Minibinder substitutions at the surface of VapB45

The binder covered a patch of helices, strands and loops on the putative antitoxin VapB45 from Mycobacterium tuberculosis, where arginines lay among small and aromatic side chains. All structures were predicted, and the binding outcomes were computed from them rather than measured.

Target sequence: MAGDQELELRFDVPLYTLAEASRYLVVPRATLATWADGYERRPANAPAVQGQPIITALPHPTGSHARLPFVGIAEAYVLNAFRRAGVPMQRIRPSLDWLIKNVGPHALASQDLCTDGAEVLWRFAERSGEGSPDDLVVRGLIVPRSGQYVFKEIVEHYLQQISFADDNLASMIRLPQYGDANVVLDPRRGYGQPVFDGSGVRVADVLGPLRAGATFQAVADDYGVTPDQLRDALDAIAA

Starting sequence of the 80-residue minibinder: SDFVDSFFDENFEEVLQQFPSPQLKQVLREALRDIIETEFDDFENNPAKEFVLSVKDDDGDERKTFHAHIKNNKIIGITT

Predicted structure:
């Protein structure tokens, strides 16, 4: 029963609206909408092409606007890390289709991609043969058109903030925008909303008193966090 | 890039004026920019005449489908 609930929260329960995910990940809401819902491209003289959804999204329940389970927001976090590093989406979408077929579902949130992705992709390119269609797709992801090595930087800077469960898929994300406050997304705590990792206190719960003029020390004492954590959290939101 | 930026000029802003919601205008601006950035290599080989996307026009509203019409590498209209 407990194991089934944990799997359900990660994959099958919509925990986040697109607006919430936009705030937590610092990704434009409209960008998340195209990732969750896809789009259609209609060329003048060719059949329509589907820009497929590329993050896991679910229908929202009655009375709720939540669309993303935890694995969906993890996929969005990883995808945004590629975008922030300058990898264009036209390189990512074909590579994602390949990754799903060859690595498995939720490949963006997989431990293999998120820790050793450059090596995984390189080994596949070697087995596929130089110049093959699969080799060209993989090389477009590893070595961008500019010739710079951005994949190692992405892993070292962004993707090492992800923790993985026994199934090798994401189970928790540390949000680096909050600095040393150690704020995480964890589907088991705070209904998946940002929490301070040590105490489990939701960031949203401390912001009201601070904005109402309570001292950092008084709020820290009341909620069991440190004044430095509160300062870092407030600075991250103000930025 | 200069190519993507050329879609989002004063003519595009004129097209957006048909929509009264500033929030919807911003959603459309950002969604269409993301799509065109994704597709620009394909524009050289297979120019699109239309993009179809579904977005919410306000918080909590039902999703609506929008058709962005392209001619001469410009967004000339958005219909529902």
């Amino acid at each position: 029963m407990a194991g089934d609930q944990e799997l359900e929260l990660r994959f099958d329960v919509p925990l986040y609206t697109l607006a919430e995910a936009s705030r937590y990940l610092v990704v434009p809401r409209a960008t998340l909408a195209t990732w969750a819902d896809g789009y259609e491209r209609r060329p003048a003289n060719a059949p329509a092409v589907q820009g497929q959804p590329i993050i896991t999204a679910l229908p929202h329940p009655t009375g709720s606007h939540a669309r993303l389970p935890f694995v969906g927001i993890a996929e969005a976090y990883v995808l945004n890390a590629f975008r922030r590093a300058g990898v264009p989406m036209q390189r990512i979408r074909p590579s994602l289709d390949w990754l799903i077929k060859n690595v498995g579902p939720h490949a963006l949130a997989s431990q293999d991609l998120c820790t050793d992705g450059a090596e995984v992709l390189w080994r596949f390119a070697e087995r596929s043969g130089e110049g093959s269609p699969d080799d060209l797709v993989v090389r477009g992801l590893i070595v961008p058109r500019s010739g710079q090595y951005v994949f190692k930087e992405i892993v070292e800077h962004y993707l090492q903030q992800i923790s993985f469960a026994d199934d090798n898929l994401a189970s928790m994300i540390r949000l680096p925008q909050y600095g040393d406050a150690n704020v995480v997304l964890d589907p088991r705590r705070g209904y998946g909303q940002p929490v301070f990792d040590g105490s489990g206190v939701r960031v949203a719960d401390v912001l009201g008193p601070l904005r109402a003029g309570a001292t950092f020390q008084a709020v820290a004492d009341d909620y069991g966090v440190t004044p430095d954590q509160l300062r870092d959290a407030l600075d991250a939101i103000a930025a | 890039s200069d190519f993507v930026d050329s879609f989002f000029d004063e003519n595009f802003e004129e097209v957006l004026q048909q929509f009264p919601s500033p929030q919807l205008k911003q959603v459309l601006r950002e969604a269409l920019r993301d799509i065109i950035e994704t597709e620009f290599d394909d524009f050289e080989n297979n120019p699109a005449k239309e993009f179809v996307l579904s977005v919410k026009d306000d918080d909590g509203d039902e999703r609506k489908t929008f058709h962005a019409h392209i001619k001469n590498n410009k967004i000339i209209g958005i219909t529902t």

The first trial made p.Asp58Glu in the binder's first strand, where the aspartate had no lasting contact with the target. Predicted binding stayed put. The longer glutamate found no steady partner either, and the starting design remained the current lead.

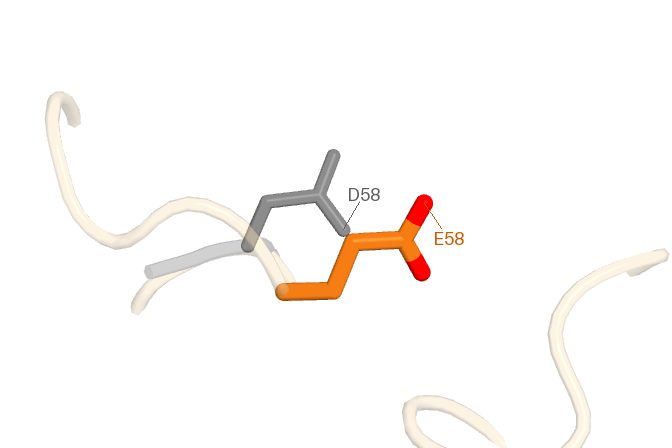
Binder p.Asp58Glu, with the old side chain gray and the new one orange; target residues, blue in close-ups, are too distant to appear here. Dashes in these pictures mark polar contacts in a single prediction; a bond that most other predictions lack is treated as absent in the text.

In the same strand, p.Phe51Asn replaced an aromatic ring that rested against target Arg41. In the model, this appeared to boost binding greatly. The binder shifted its pose, and Asn51 hydrogen-bonded to target Arg41 while lying against both it and Pro43. Binder Asp42 also gained a salt bridge to that arginine, and binder Phe43 settled against it. A compact polar side chain may have allowed a better fit around the arginine than the ring did. The variant became the current lead.

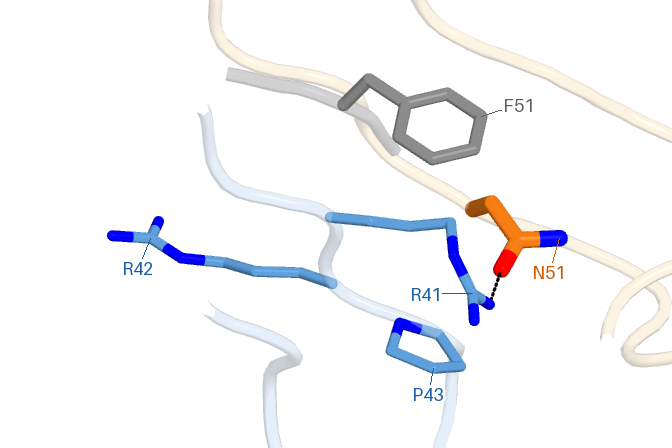
Binder p.Phe51Asn beside target Arg41, Arg42 and Pro43, with the old binder laid onto the new pose.

The next trial paired p.Val27Asp, in the binder's third helix, with p.Asn51Val. Val27 had grazed target Arg29 and Ala30, while Asn51 had engaged target Arg41 and Pro43. Predicted binding after the pair was weaker, and neither was kept. Asp27 formed a salt bridge with target Arg29, but Val51 only brushed target Glu40 and Arg41, the pose moved, and backbone hydrogen bonds to target Arg42 and Ala44 disappeared. Valine's lack of a polar group made it the likelier cause, though it was not tested alone.

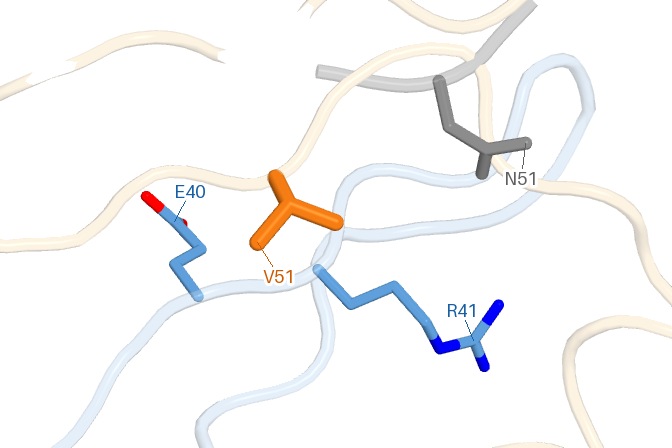
Binder p.Asn51Val beside target Glu40 and Arg41, with the old binder laid onto the new pose.

The substitutions p.Asp34Glu and p.Val55Phe came together. Asp34, in the third helix, had only just reached target Thr31, and Val55, in the first strand, had no stable contact. Following these changes, the binder was predicted to bind far more strongly. Glu34 hydrogen-bonded to target Thr31 and Trp35, lay against Thr31 and Thr34, and formed a salt bridge with Arg83, whereas Phe55 merely skimmed target Tyr39. Glutamate's extra methylene plausibly brought the acid within reach of these partners, although the two contributions were not separated. Both entered the current lead.

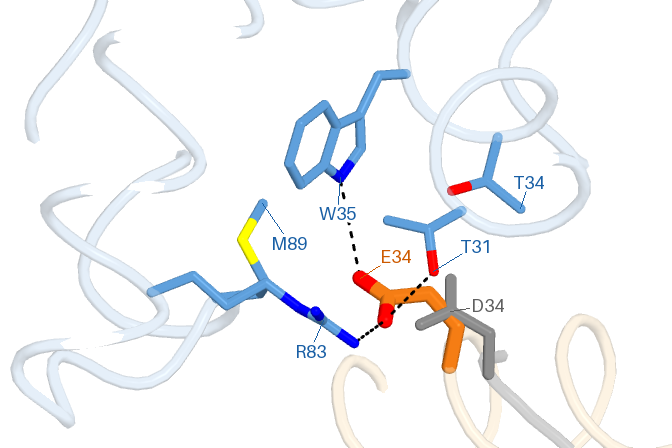
Binder p.Asp34Glu among target Thr31, Thr34, Trp35, Arg83 and Met89.

Another trial combined p.Val27Asp with p.Asp58Glu. Val27 lightly touched target Arg29 and Ala30, and Asp58 now skirted target Leu18, Arg29 and Arg67. The computed call on binding was neutral. Both new acids formed salt bridges with target Arg29, while binder Glu34 lost its hydrogen bond to target Trp35. Gains and losses may have cancelled, and the current lead was unchanged.

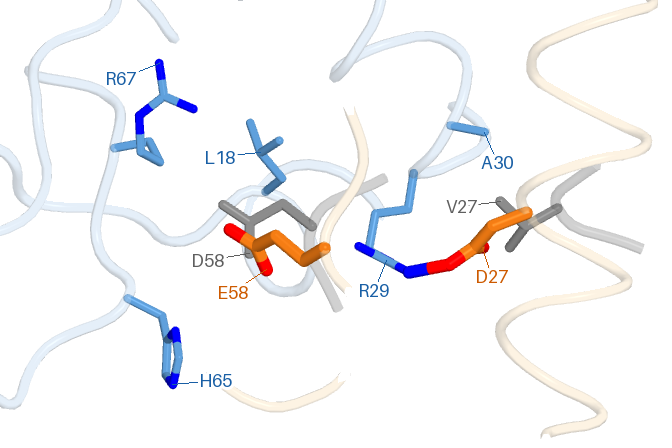
Binder p.Asp58Glu and p.Val27Asp with target Leu18, Arg29, Ala30, His65 and Arg67.

Then p.Val27Asp was tried alone, again replacing the valine at the edge of target Arg29 and Ala30. Modelled binding held level. This time the aspartate made only glancing contact with target Pro28, Arg29 and Ala30, suggesting that its salt bridge was not dependable in this background. It was not carried forward.

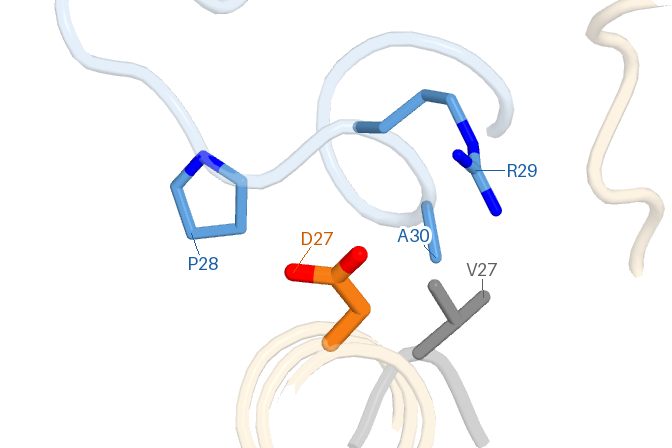
Binder p.Val27Asp near target Pro28, Arg29 and Ala30.

Further along the helix, p.Ile35Thr was paired with p.Asp42Trp. Ile35 had rested on target Thr34 and Tyr39, and Asp42 had formed a salt bridge with target Arg41. The pair appeared neutral in the prediction and was not retained. Thr35 kept only the Tyr39 contact, while Trp42 lay against target Arg41 and Pro43, perhaps replacing charge attraction with surface contact. Binder Asn51 lost its hydrogen bond to target Arg41, so that bond did not seem indispensable.

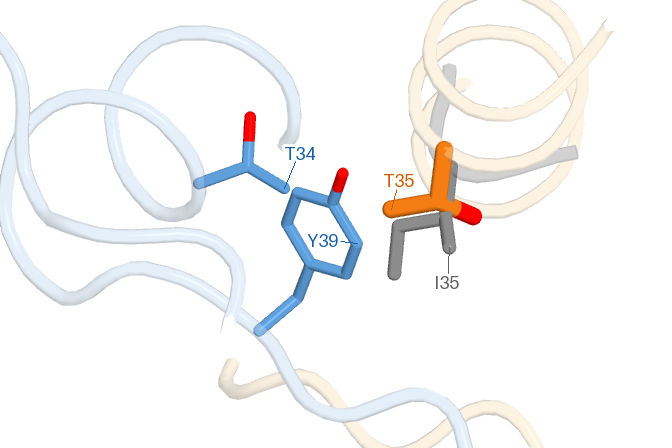
Binder p.Ile35Thr beside target Thr34 and Tyr39.

The substitutions p.Val27Ile and p.Asp61Thr altered two marginal contacts, the valine's with target Arg29 and Ala30 and the loop aspartate's with target His65. Expected binding afterward was about the same. The larger Ile27 leaned on target Arg29, and Thr61 still scarcely met His65. A little extra packing apparently counted for little here, and the current lead stood.

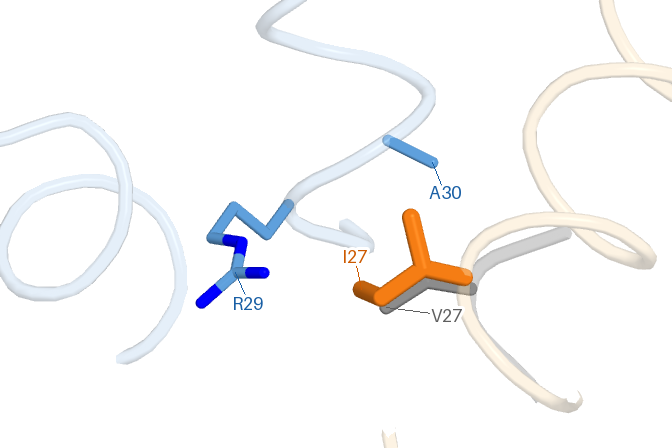
Binder p.Val27Ile near target Arg29 and Ala30.

Next came p.Ile35Gln with p.Thr38Glu, both in the third helix. Ile35 had sat against target Thr34 and Tyr39, and Thr38 against target Met89 and Arg93. Following the pair, the binder was predicted to bind far more weakly, and both were dropped. Gln35 kept the isoleucine's partners, and Glu38 even added a hydrogen bond to target Tyr39 and a salt bridge to Arg93. However, binder Glu34 lost its hydrogen bonds to target Thr31 and Trp35. Two long polar side chains may have crowded that neighbor or been costly to remove from water, but neither could be blamed individually.

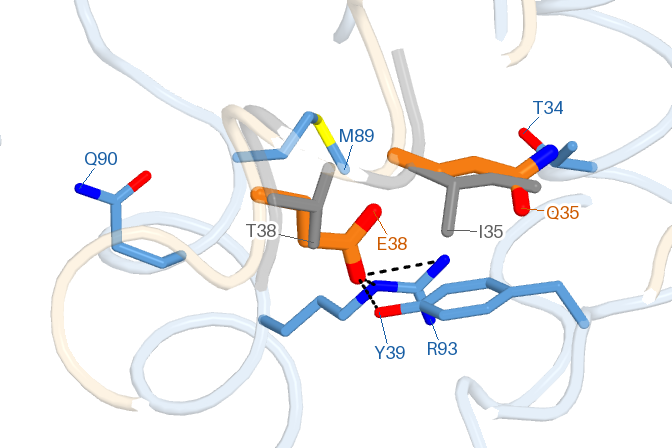
Binder p.Thr38Glu and p.Ile35Gln among target Thr34, Tyr39, Met89, Gln90 and Arg93.

The following trial joined p.Glu30Asp, at a helix position touching target Pro28, with p.Leu53Ile, at a strand position touching target Arg41. The predicted effect on binding was judged neutral. Ile53 preserved the arginine contact, as suited a similar hydrophobic residue, while the shorter Asp30 only grazed target Pro28 and Ala30. Binder Glu34 lost its bonds to target Trp35 and Arg83, and the contacts did not explain why this cost so little. Neither substitution was kept.

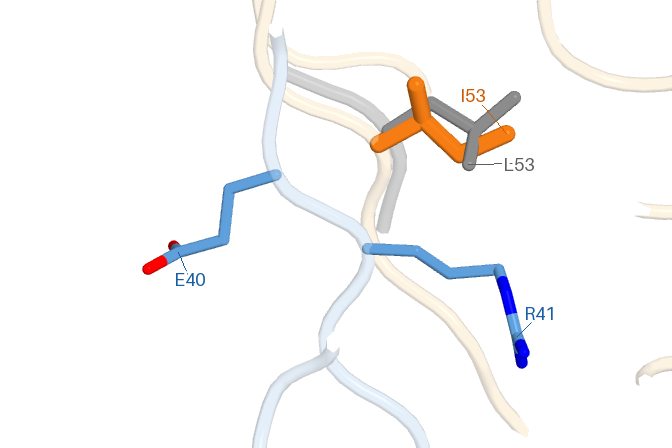
Binder p.Leu53Ile beside target Glu40 and Arg41.

In the first strand, p.Asp57Leu replaced an aspartate that formed a salt bridge with target Arg29. Predicted binding went up slightly. Leu57 lightly touched target Ala30 and Ala33, and binder Val27 settled onto Ala30. A nonpolar side chain may have suited these helical alanines enough to outweigh the lost charge pair. This variant became the current lead.

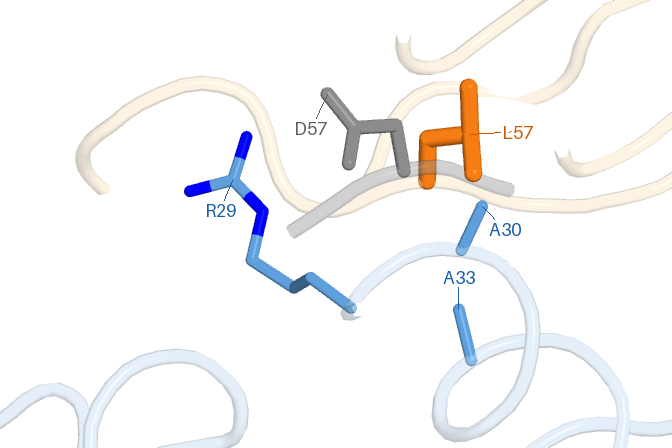
Binder p.Asp57Leu near target Arg29, Ala30 and Ala33.

Back in the helix, p.Ile35Val and p.Glu37Ser shortened two side chains. Ile35 had contacted target Thr34 and Tyr39, and Glu37 had faintly touched target Gln90. In the model, the pair appeared to leave binding unchanged. Val35 retained Tyr39 alone, and Ser37 stayed at the fringe of Gln90. As with threonine earlier, a smaller branched residue seemed adequate at binder position 35. The current lead stayed as it was.

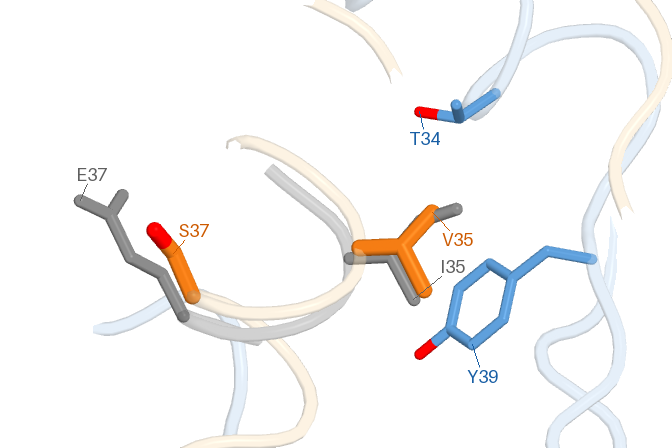
Binder p.Ile35Val and p.Glu37Ser with target Thr34 and Tyr39.

The substitutions p.Val27Asp and p.Glu30Asp were then combined. Val27 now rested on target Ala30, and Glu30 brushed target Pro28 and Ala30. Computed binding after the pair was stronger, and both joined the current lead. Asp27 lay against target Arg29 and Ala30 and formed a salt bridge with the arginine, while Asp30 met target Pro28. Binder Gln23 also reached target Arg29, and binder Glu37 paired with target Arg83. Both substitutions had appeared in neutral trials, so the benefit probably depended on their combination or on the background. One possibility was that removing binder Asp57 had freed target Arg29 for a new acidic partner.

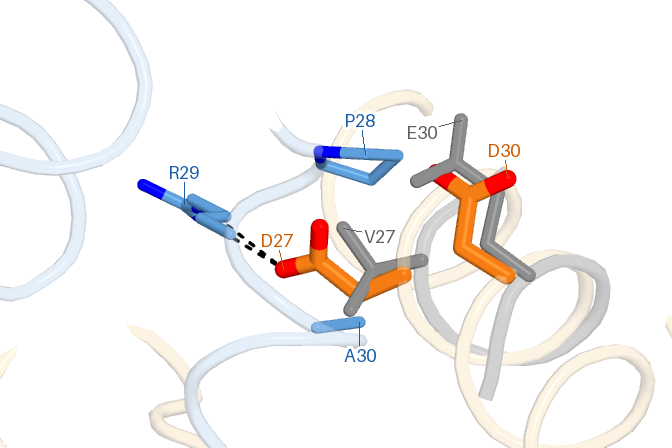
Binder p.Val27Asp and p.Glu30Asp beside target Pro28, Arg29 and Ala30.

Another helix trial made p.Thr38Ala and p.Glu39Asn. Thr38 had touched target Met89 and Arg93, while Glu39 had a hydrogen bond to target Tyr39 and a salt bridge to Arg41. Following these changes, the binder was expected to bind about as strongly as before. Ala38 kept the methionine contact, and Asn39 hydrogen-bonded to target Tyr39 and Arg41, suggesting that a neutral amide could stand in for the acid. The pair was not adopted.

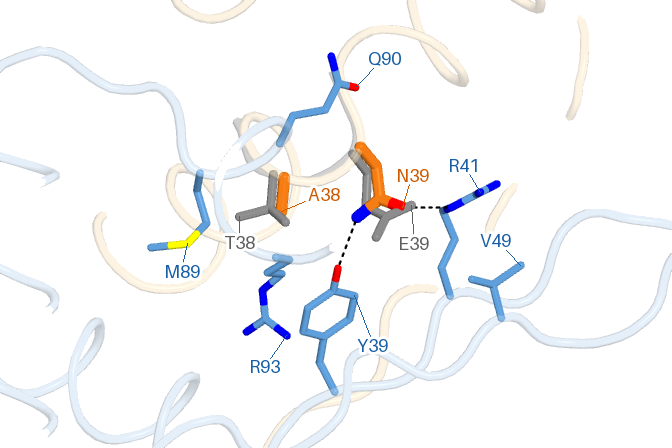
Binder p.Glu39Asn and p.Thr38Ala among target Tyr39, Arg41, Val49, Met89, Gln90 and Arg93.

The substitution p.Val52Lys changed a strand residue whose backbone hydrogen-bonded to that of target Arg42. The call on predicted binding was neutral. Lys52 kept the same bond, which presumably depended little on the side chain, and the current lead retained valine.

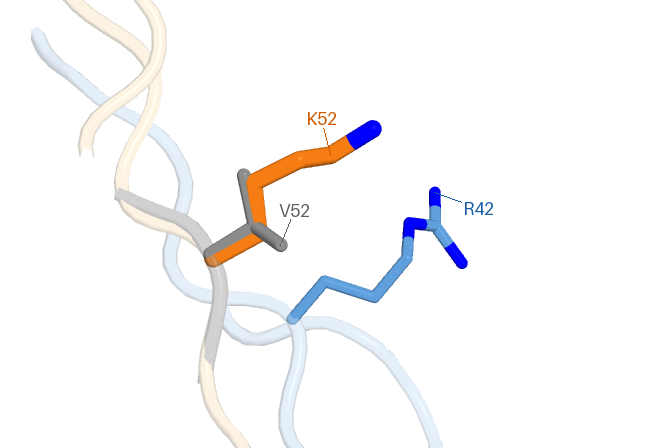
Binder p.Val52Lys beside target Arg42.

The best design overall carried p.Val27Asp, p.Glu30Asp, p.Asp34Glu, p.Phe51Asn, p.Val55Phe and p.Asp57Leu. Its interface was modelled with confidence, and its predicted binding was far stronger than that of the starting design.

Final sequence: SDFVDSFFDENFEEVLQQFPSPQLKQDLRDALREIIETEFDDFENNPAKENVLSFKLDDGDERKTFHAHIKNNKIIGITT

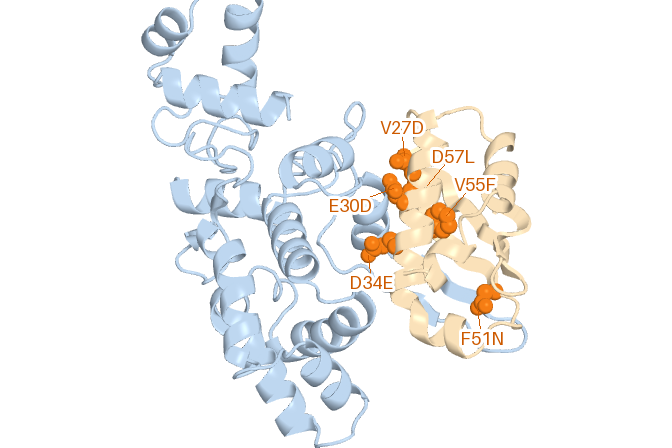
The whole final complex, with the target pale blue, the binder pale orange and the side chains that differ from the start as orange spheres.

Taken together, the predictions favored a binder that surrounded target Arg41 from its third helix and first strand, using Glu39, Asp42, Phe43, Asn51 and Leu53. Alongside, binder positions 50, 52 and 54 made backbone hydrogen bonds to target Ala44, Arg42 and Glu40. Binder position 51 did best with a small polar amide. Glutamate at position 34, introduced together with Phe55, had the length to reach target Thr31, Trp35 and Arg83. Near target Pro28, Arg29 and Ala30, the preferred arrangement was short acids at binder positions 27 and 30 with leucine at 57.

Binder position 35 accepted compact branched residues against target Tyr39, and position 38 accepted small ones near target Met89, while the changes tried at binder positions 52, 58 and 61 made little difference. The predictions argued against phenylalanine or valine at position 51 and against combining long polar side chains at 35 and 38. They also gave no general reward for adding acids to this arginine-rich surface, since new salt bridges appeared in better, unchanged and worse variants alike.